The starting design is a 68-residue minibinder of four helices, modelled against the flagellar assembly factor FliW from Tumebacillus. All structures and binding outcomes here are computed predictions, not measurements.

Target sequence: MSIGQLESVKTTVMFPEGIPGFESVRVCSIERMEEGPFYLLEEEAGDLSLVLVDPEAFFHDYRLTVKPDELNVIGLCDETQAKVLVIATLAERPEDIRVNLKAPIILNKQNAQACQIIDTHGTYETRVPLFVGE

Starting binder sequence: LARLERRLRREFRRLSEEEKQEVGDKLMEIVGKTAEYDPENARRVKNAFPTPESFYVFVMFTKEFLRR

Predicted complex (target, then binder):
């Protein structure tokens, strides 16, 4: 594992196809927060900023079914090199924070390339409460 | 990000003991409500925020992020 790429050190990540809704995005930085399983993703030459969450820290049985050709664009041949992160929609109250479990970001740790995929096979939702299931 | 986190930790440390207790009380409220719904997820929330300081930093980071 290339642990230095996902530590607190700001690391460059490239999206060959951008992100759905932001198809012009290419080069971003990613940095892990020192506190908790959170990451800040920022576009280097633009305005996009996303907070990402390691879903395994909150959803122990989170599993994806992804077709191999969906990951060809980031050169992912060895699934052990994948880092899975989900986008958080932040809110003033922690209870209102939601995560998109249906459309994770997949990062190839070996080449620092990433894409967003949609898990159409599973039953995951796009606005799952991070903390409390009110 | 690291600079913001360091500043937020300093802010927490300057809070009165009563204010620090209120932060911890809010965290424990969330853990408690989560435990009523999903005891395993409550344990994960507690692991993600082991101290009131860590929770404060996340909450205040969130507020600053939303203002951007």
């Amino acid at each position: 594992m290339s642990i230095g790429q996902l530590e607190s050190v700001k690391t460059t990540v490239m999206f060959p196809e951008g992100i759905p809704g932001f198809e012009s995005v290419r080069v971003c930085s990613i940095e892990r927060m020192e506190e908790g399983p959170f990451y800040l993703l920022e576009e280097e030459a633009g305005d996009l900023s996303l907070v990402l969450v390691d879903p395994e820290a909150f959803f122990h049985d989170y599993r994806l079914t992804v077709k191999p050709d969906e990951l060809n664009v980031i050169g992912l041949c060895d699934e052990t090199q994948a880092k899975v992160l989900v986008i958080a929609t932040l809110a003033e109250r922690p209870e209102d924070i939601r995560v998109n479990l249906k459309a994770p970001i997949i990062l190839n740790k070996q080449n620092a390339q990433a894409c967003q995929i949609i898990d159409t096979h599973g039953t995951y939702e796009t606005r799952v409460p991070l903390f409390v299931g009110e | 990000l690291a600079r913001l986190e360091r500043r937020l930790r300093r802010e927490f440390r300057r809070l009165s003991e009563e204010e620090k207790q209120e932060v911890g009380d809010k965290l424990m409220e969330i853990v408690g409500k989560t435990a009523e719904y999903d005891p395993e997820n409550a344990r994960r929330v507690k692991n993600a925020f082991p101290t009131p300081e860590s929770f404060y930093v996340f909450v205040m980071f969130t507020k600053e992020f939303l203002r951007r």

The binder's fourth helix lays Phe58, Phe61 and Phe65 across a hydrophobic surface that includes target Met33, Phe38, Val51 and Leu90. Its first helix sits beside target Met33 and Glu34, while its middle helices reach target Phe131, Val132 and the stretch from Glu56 to His60. Every mutation below is in the binder.

The first step changes Arg44 to Asp and Phe58 to Ile. Arg44 hydrogen-bonds to the backbone of target Glu56 and lies along the residues just beyond it, while binder Phe58 meets target Phe38, Ile97 and Phe131. The variant is predicted to bind much more weakly and is dropped. It has no reliable pose, but a short acid near target Glu56 and the loss of an aromatic ring could each be costly.

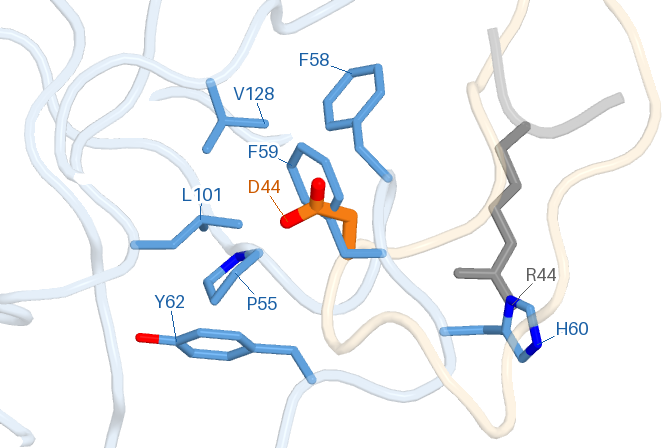
Arg44 to Asp, overlaid on the earlier pose, with the old side chain gray, the new one orange and target residues including Phe58, Phe59 and His60 blue. Dashes in these pictures mark polar contacts in a single prediction; the text goes by what most predictions agree on, which may be fewer bonds.

Next come Glu5 to Phe and Val57 to Lys. Glu5 touches target Met33 and Glu34 and bonds to the latter's backbone, whereas Val57 only grazes target Met33. The modelled interaction is essentially unchanged, so the starting design stays. Phe5 keeps both neighbours without the hydrogen bond, and Lys57 forms a salt bridge with target Glu34, so gains and losses may cancel.

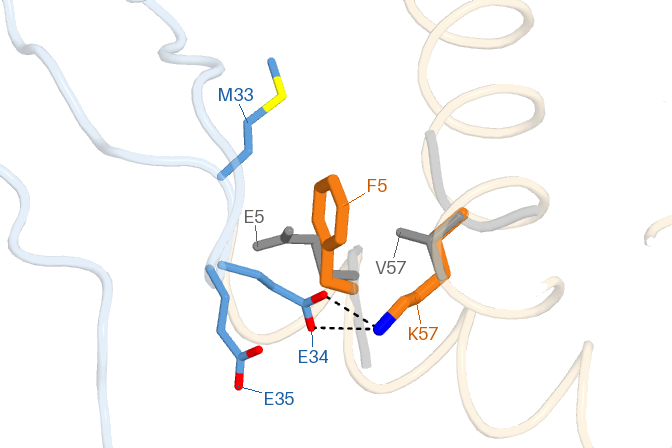
Glu5 to Phe and Val57 to Lys beside target Met33, Glu34 and Glu35.

Arg44 to Lys alters the side chain that lies along target Ala57, Phe58 and His60. The modelled interaction gets stronger, making this the best design so far. Lys44 retains the bond to the backbone of target Glu56 and adds close contact with that residue and target Phe59, while binder Asp38 gains a hydrogen bond to target His60. The slimmer cation probably fits this stretch better.

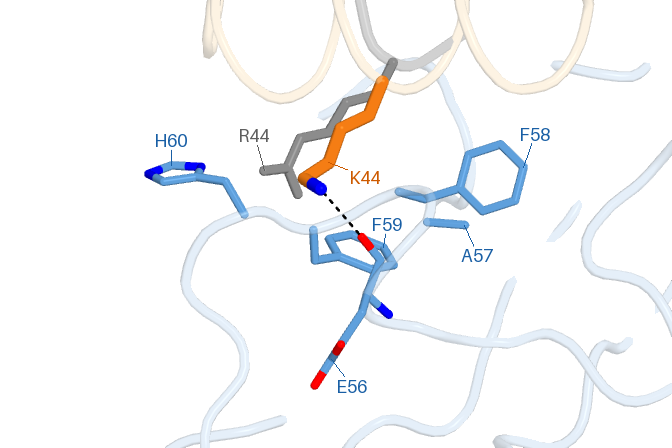
Arg44 to Lys against target Glu56 through His60.

With Lys44 carried forward, Leu1 to Ala shortens a residue resting on target Glu31 and Met33. Predicted binding is much weaker, and leucine stays. Ala1 hardly reaches the target, and binder Lys33, Lys44 and Val45 each lose a contact. The terminal leucine seems to help seat the whole binder.

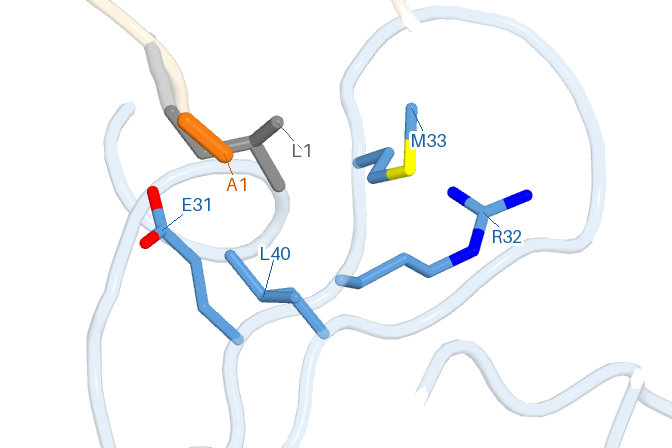
Leu1 to Ala near target Glu31, Met33 and Leu40.

Val45 to Tyr enlarges a side chain that meets target Phe58 and Phe131. The modelled interaction gets much weaker. Tyr45 keeps those partners and bonds to the backbone of target Leu130 and Val132, but binder Asp38 loses target His60 and binder Phe49 loses target Phe38. The ring may push its neighbours out of place, costing more than the new bonds return.

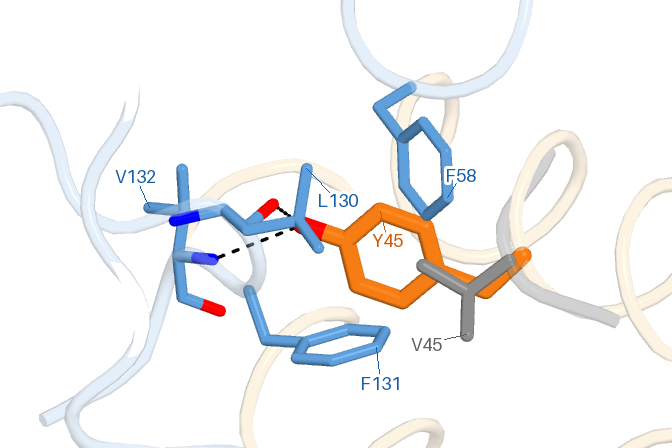
Val45 to Tyr among target Phe58, Leu130, Phe131 and Val132.

Tyr37 to Thr changes a second-helix residue with no lasting target contact. Predicted binding stays about level, and the mutation is not kept. Thr37 just brushes target Val132, apparently too lightly to matter.

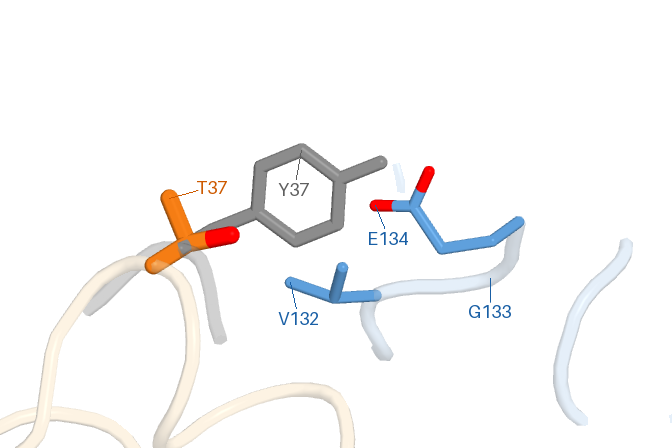
Tyr37 to Thr near target Val132, Gly133 and Glu134.

Glu5 to Asp removes one methylene from the residue that touches target Met33 and bonds to the backbone of target Glu34. This variant is predicted to bind far more weakly, and its placement is uncertain. One possibility is that aspartate cannot reach the backbone yet still suffers repulsion from the nearby target acids.

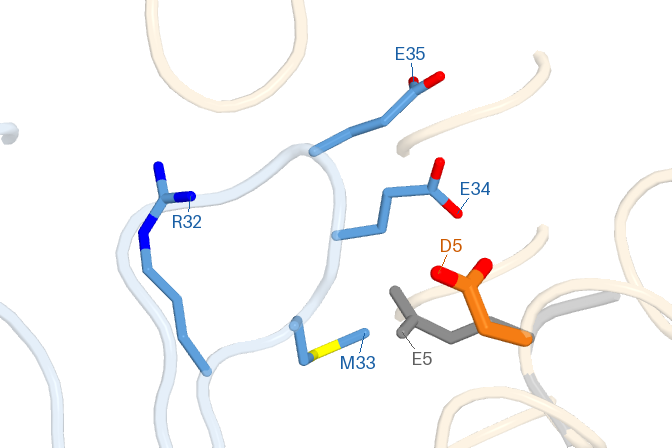
Glu5 to Asp, overlaid on the earlier pose, beside target Arg32 through Glu35.

Tyr37 to Arg replaces the same unengaged tyrosine as before, now with a long cation. The modelled interaction holds steady, and tyrosine remains. Arg37 does lie against target Val132, so an added contact need not mean tighter predicted binding.

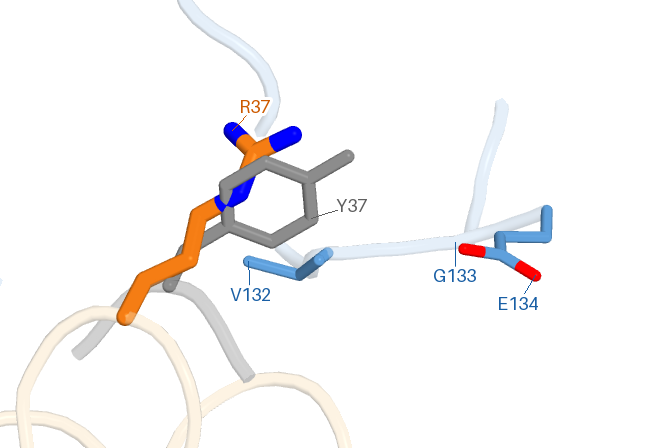
Tyr37 to Arg near target Val132, Gly133 and Glu134.

The next step pairs Ile30 to Val with Phe65 to Tyr. Ile30 touches target Pro94 and Phe131, and Phe65 sits among target Leu40, Ser49, Val51 and Leu90. Together they make the modelled interaction much weaker. Val30 loses target Pro94, Tyr65 adds hydrogen bonds to target Ser49, and binder Asp38 and Asn41 lose theirs to target His60. Either lost packing or a shift to accommodate the hydroxyl could be responsible.

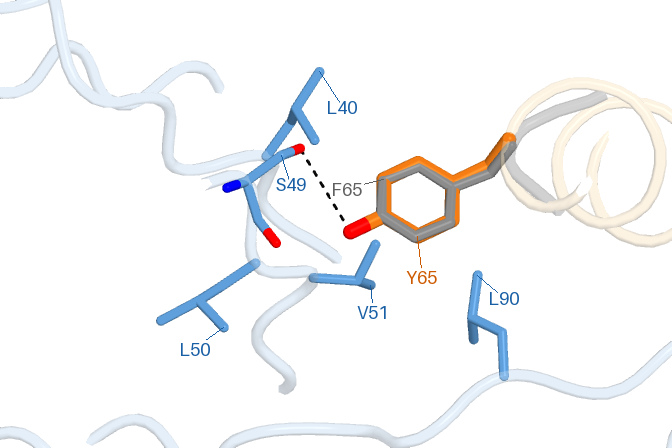
Phe65 to Tyr among target Leu40, Ser49, Val51 and Leu90.

Phe49 to Tyr and Phe58 to Tyr add a hydroxyl to each of two binder rings, both of which contact target Phe38 and Phe131. The result is predicted to bind much more weakly, with no dependable pose. Burying hydroxyls without hydrogen-bond partners is a plausible cause, though the two mutations cannot be separated.

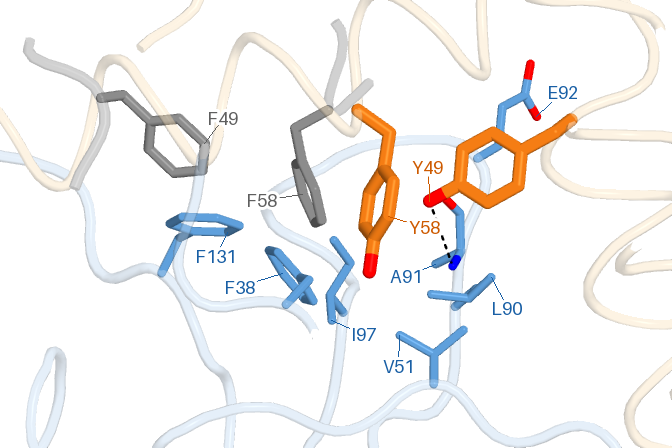
Phe49 to Tyr and Phe58 to Tyr, with target Phe38, Ile97 and Phe131.

Tyr37 to Lys comes with Thr62 to Ala. Tyr37 still lacks a steady partner, and Thr62 touches target Leu90. The pair is predicted to bind more tightly, and both join Lys44 in the best design so far. Lys37 reaches target Val132, Ala62 keeps target Leu90, and binder Lys63 now meets target Glu92. Alanine may let the helix settle closer, and lysine may suit the target's acidic C-terminal end, but neither is tested alone.

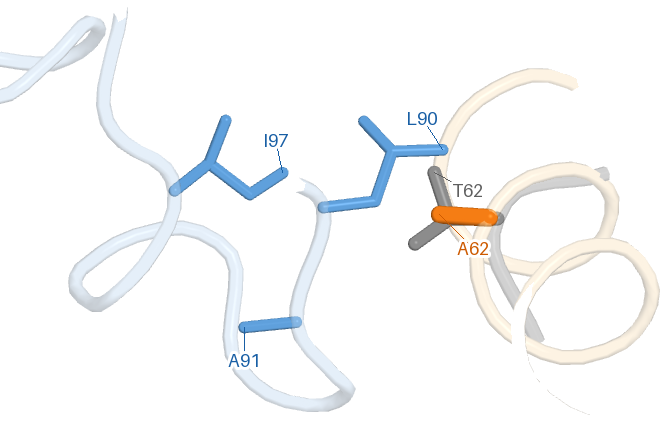
Thr62 to Ala beside target Leu90, Ala91 and Ile97.

Phe65 to Asp and Leu66 to Ile alter neighbours on the fourth helix. Phe65 covers the patch around target Leu40 and Val51, and Leu66 follows target Leu90 through Glu92. The modelled interaction gets far weaker. Ile66 keeps its partners, but Asp65 retains only target Leu90, and binder Arg68 loses its salt bridge with target Glu42. Putting a charge on a hydrophobic patch is the likelier problem.

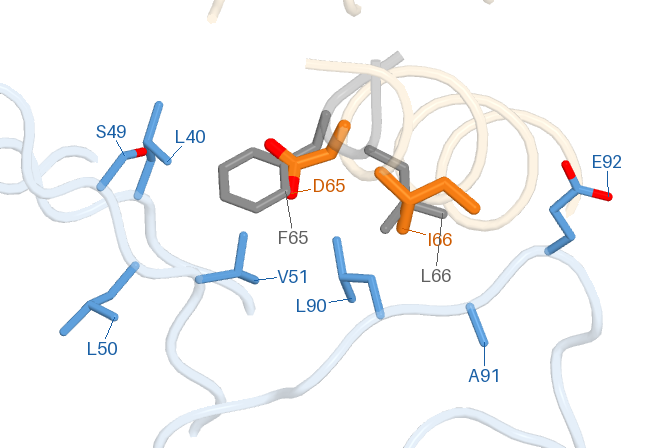
Phe65 to Asp and Leu66 to Ile, with target Leu40, Val51 and Leu90 through Glu92.

Asn41 to Tyr is combined with Arg67 to Asn. Asn41 bonds to the backbone of target His60, while Arg67 has no regular partner. This design is predicted to bind more weakly. Tyr41 reaches target Phe58, Phe59 and Leu130, but the bonds from binder positions 38 and 41 to target His60 disappear, and binder Lys44 loses some packing. As at position 45, a bulky ring may disturb a useful polar arrangement.

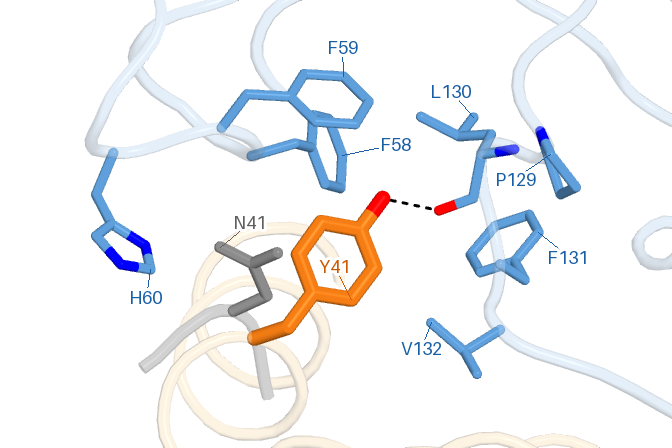
Asn41 to Tyr among target Phe58, Phe59, His60 and Leu130.

Lys37 to Ser and Phe61 to Asn follow. Lys37 rests on target Val132, and Phe61 on target Met33 and Val51. Predicted binding becomes much weaker. Both new side chains make only glancing contact. Because position 37 earlier accepted a small threonine, losing the ring at 61 probably matters more.

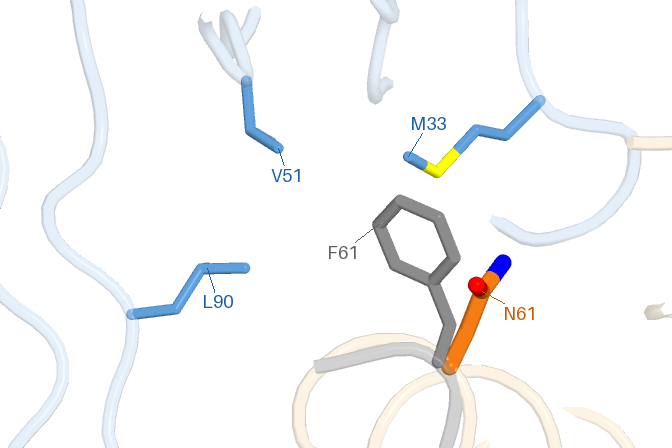
Phe61 to Asn near target Met33, Val51 and Leu90.

Another step takes Lys37 to Tyr, beside target Val132, and Phe49 to Leu, where the ring meets target Phe38, Phe58 and Phe131. The modelled interaction gets much weaker, and the binder cannot be placed with confidence. Tyr37 was compatible with earlier poses, so suspicion falls mainly on leucine being a poor substitute within this aromatic cluster.

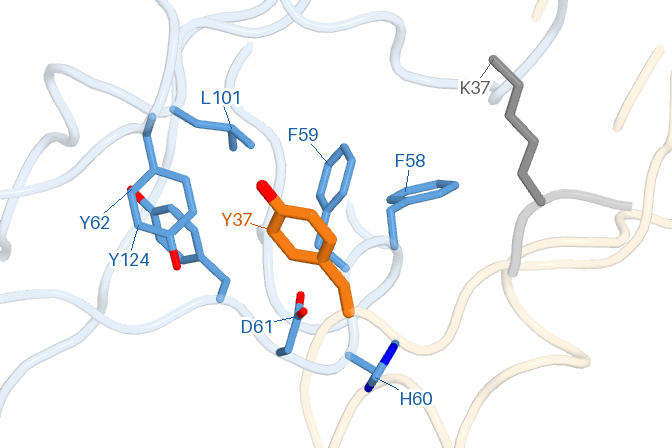
Lys37 to Tyr, overlaid on the earlier pose, with target Phe58 through Tyr62.

Ile30 to Val now appears alone, trimming the residue that touches target Pro94 and Phe131. It is predicted to bind more weakly. Val30 again loses target Pro94, suggesting that isoleucine's extra methyl provides useful reach. The drop is smaller than when Tyr65 accompanied it, hinting that the tyrosine also hurt, although the parent designs differ.

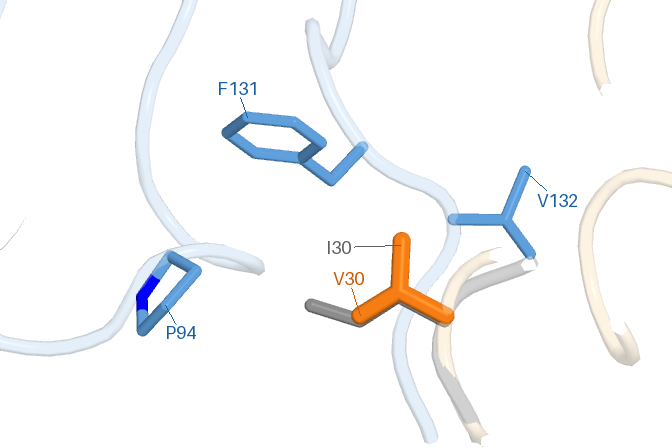
Ile30 to Val beside target Pro94, Phe131 and Val132.

Gln21 to Glu adds a charge at a position with no persistent target contact. The modelled interaction is about the same, and glutamine is retained. Glu21 finds no partner either, which probably explains the indifference.

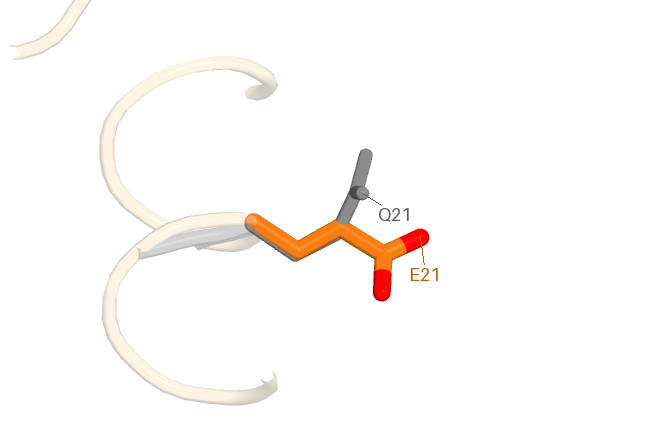
Gln21 to Glu, with no target residue close enough to draw.

Thr34 to Glu is paired with Lys44 to Trp. Thr34 touches target Val132 and bonds to its backbone, while Lys44 spans target Glu56 through His60. The variant is predicted to bind far more weakly. Glu34 preserves the threonine's contacts, but Trp44 keeps only target His60, which binder Asp38 and Glu40 both release. The rigid indole seems unable to replace lysine's flexible chain and backbone bond, though the added acid may contribute.

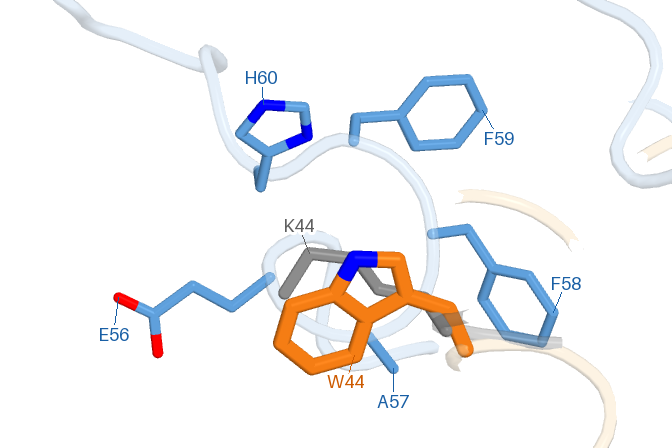
Lys44 to Trp against target Glu56 through His60.

Glu5 to Val and Arg9 to Tyr remove two charges from the first helix. Glu5 bonds to the backbone of target Glu34 and Glu35, and Arg9 forms salt bridges with their side chains. The modelled interaction gets much weaker. Val5 touches target Met33 and Phe38, and Tyr9 leans on target Glu34, but the polar links are gone. Nonpolar contact appears to be a poor trade on this acidic loop.

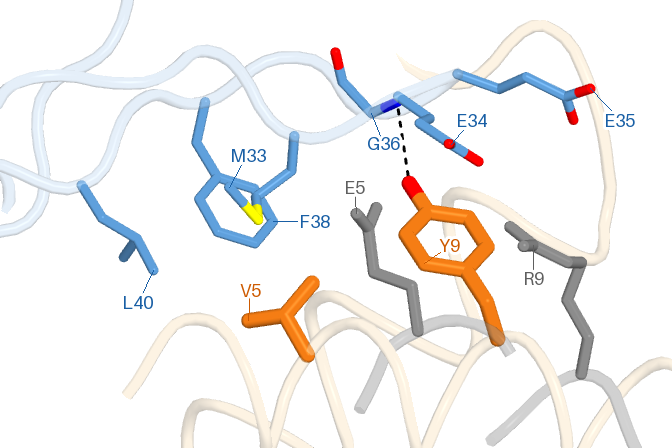
Glu5 to Val and Arg9 to Tyr, with target Met33, Glu34, Glu35 and Phe38.

The best design overall carries Tyr37 to Lys, Arg44 to Lys and Thr62 to Ala, and is predicted to bind much more tightly than the starting design.

Final binder sequence: LARLERRLRREFRRLSEEEKQEVGDKLMEIVGKTAEKDPENARKVKNAFPTPESFYVFVMFAKEFLRR

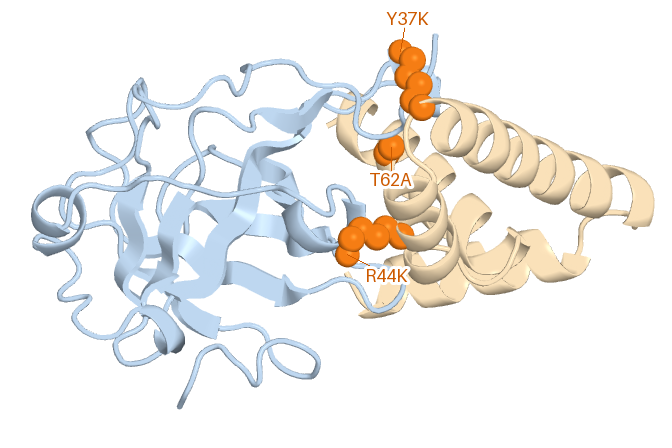
The final complex, with the target pale blue, the binder pale orange and the side chains that differ from the start as orange spheres.

Against FliW, the predictions favor a hydrophobic centre built from phenylalanines at binder positions 49, 58, 61 and 65, covering the surface formed by target Met33, Phe38, Leu40, Val51, Leu90 and Phe131. That evidence comes from paired mutations, while single mutations support keeping the reach of binder Leu1 and Ile30 and the compactness of Val45.

Around that centre, the predictions favor polar side chains of suitable length: binder Glu5 and Arg9 at the target's Glu34 and Glu35 loop, binder Lys44 along target Glu56 through His60, and binder Asp38 and Asn41 bonded to that histidine. Binder Lys37 and Ala62 are favored together, although position 37 tolerates several side chains. The changes to avoid are shrinking the hydrophobic anchors or making them polar, shortening binder Glu5, and placing large rings at binder positions 41, 44 or 45, where they tend to displace existing contacts in the models.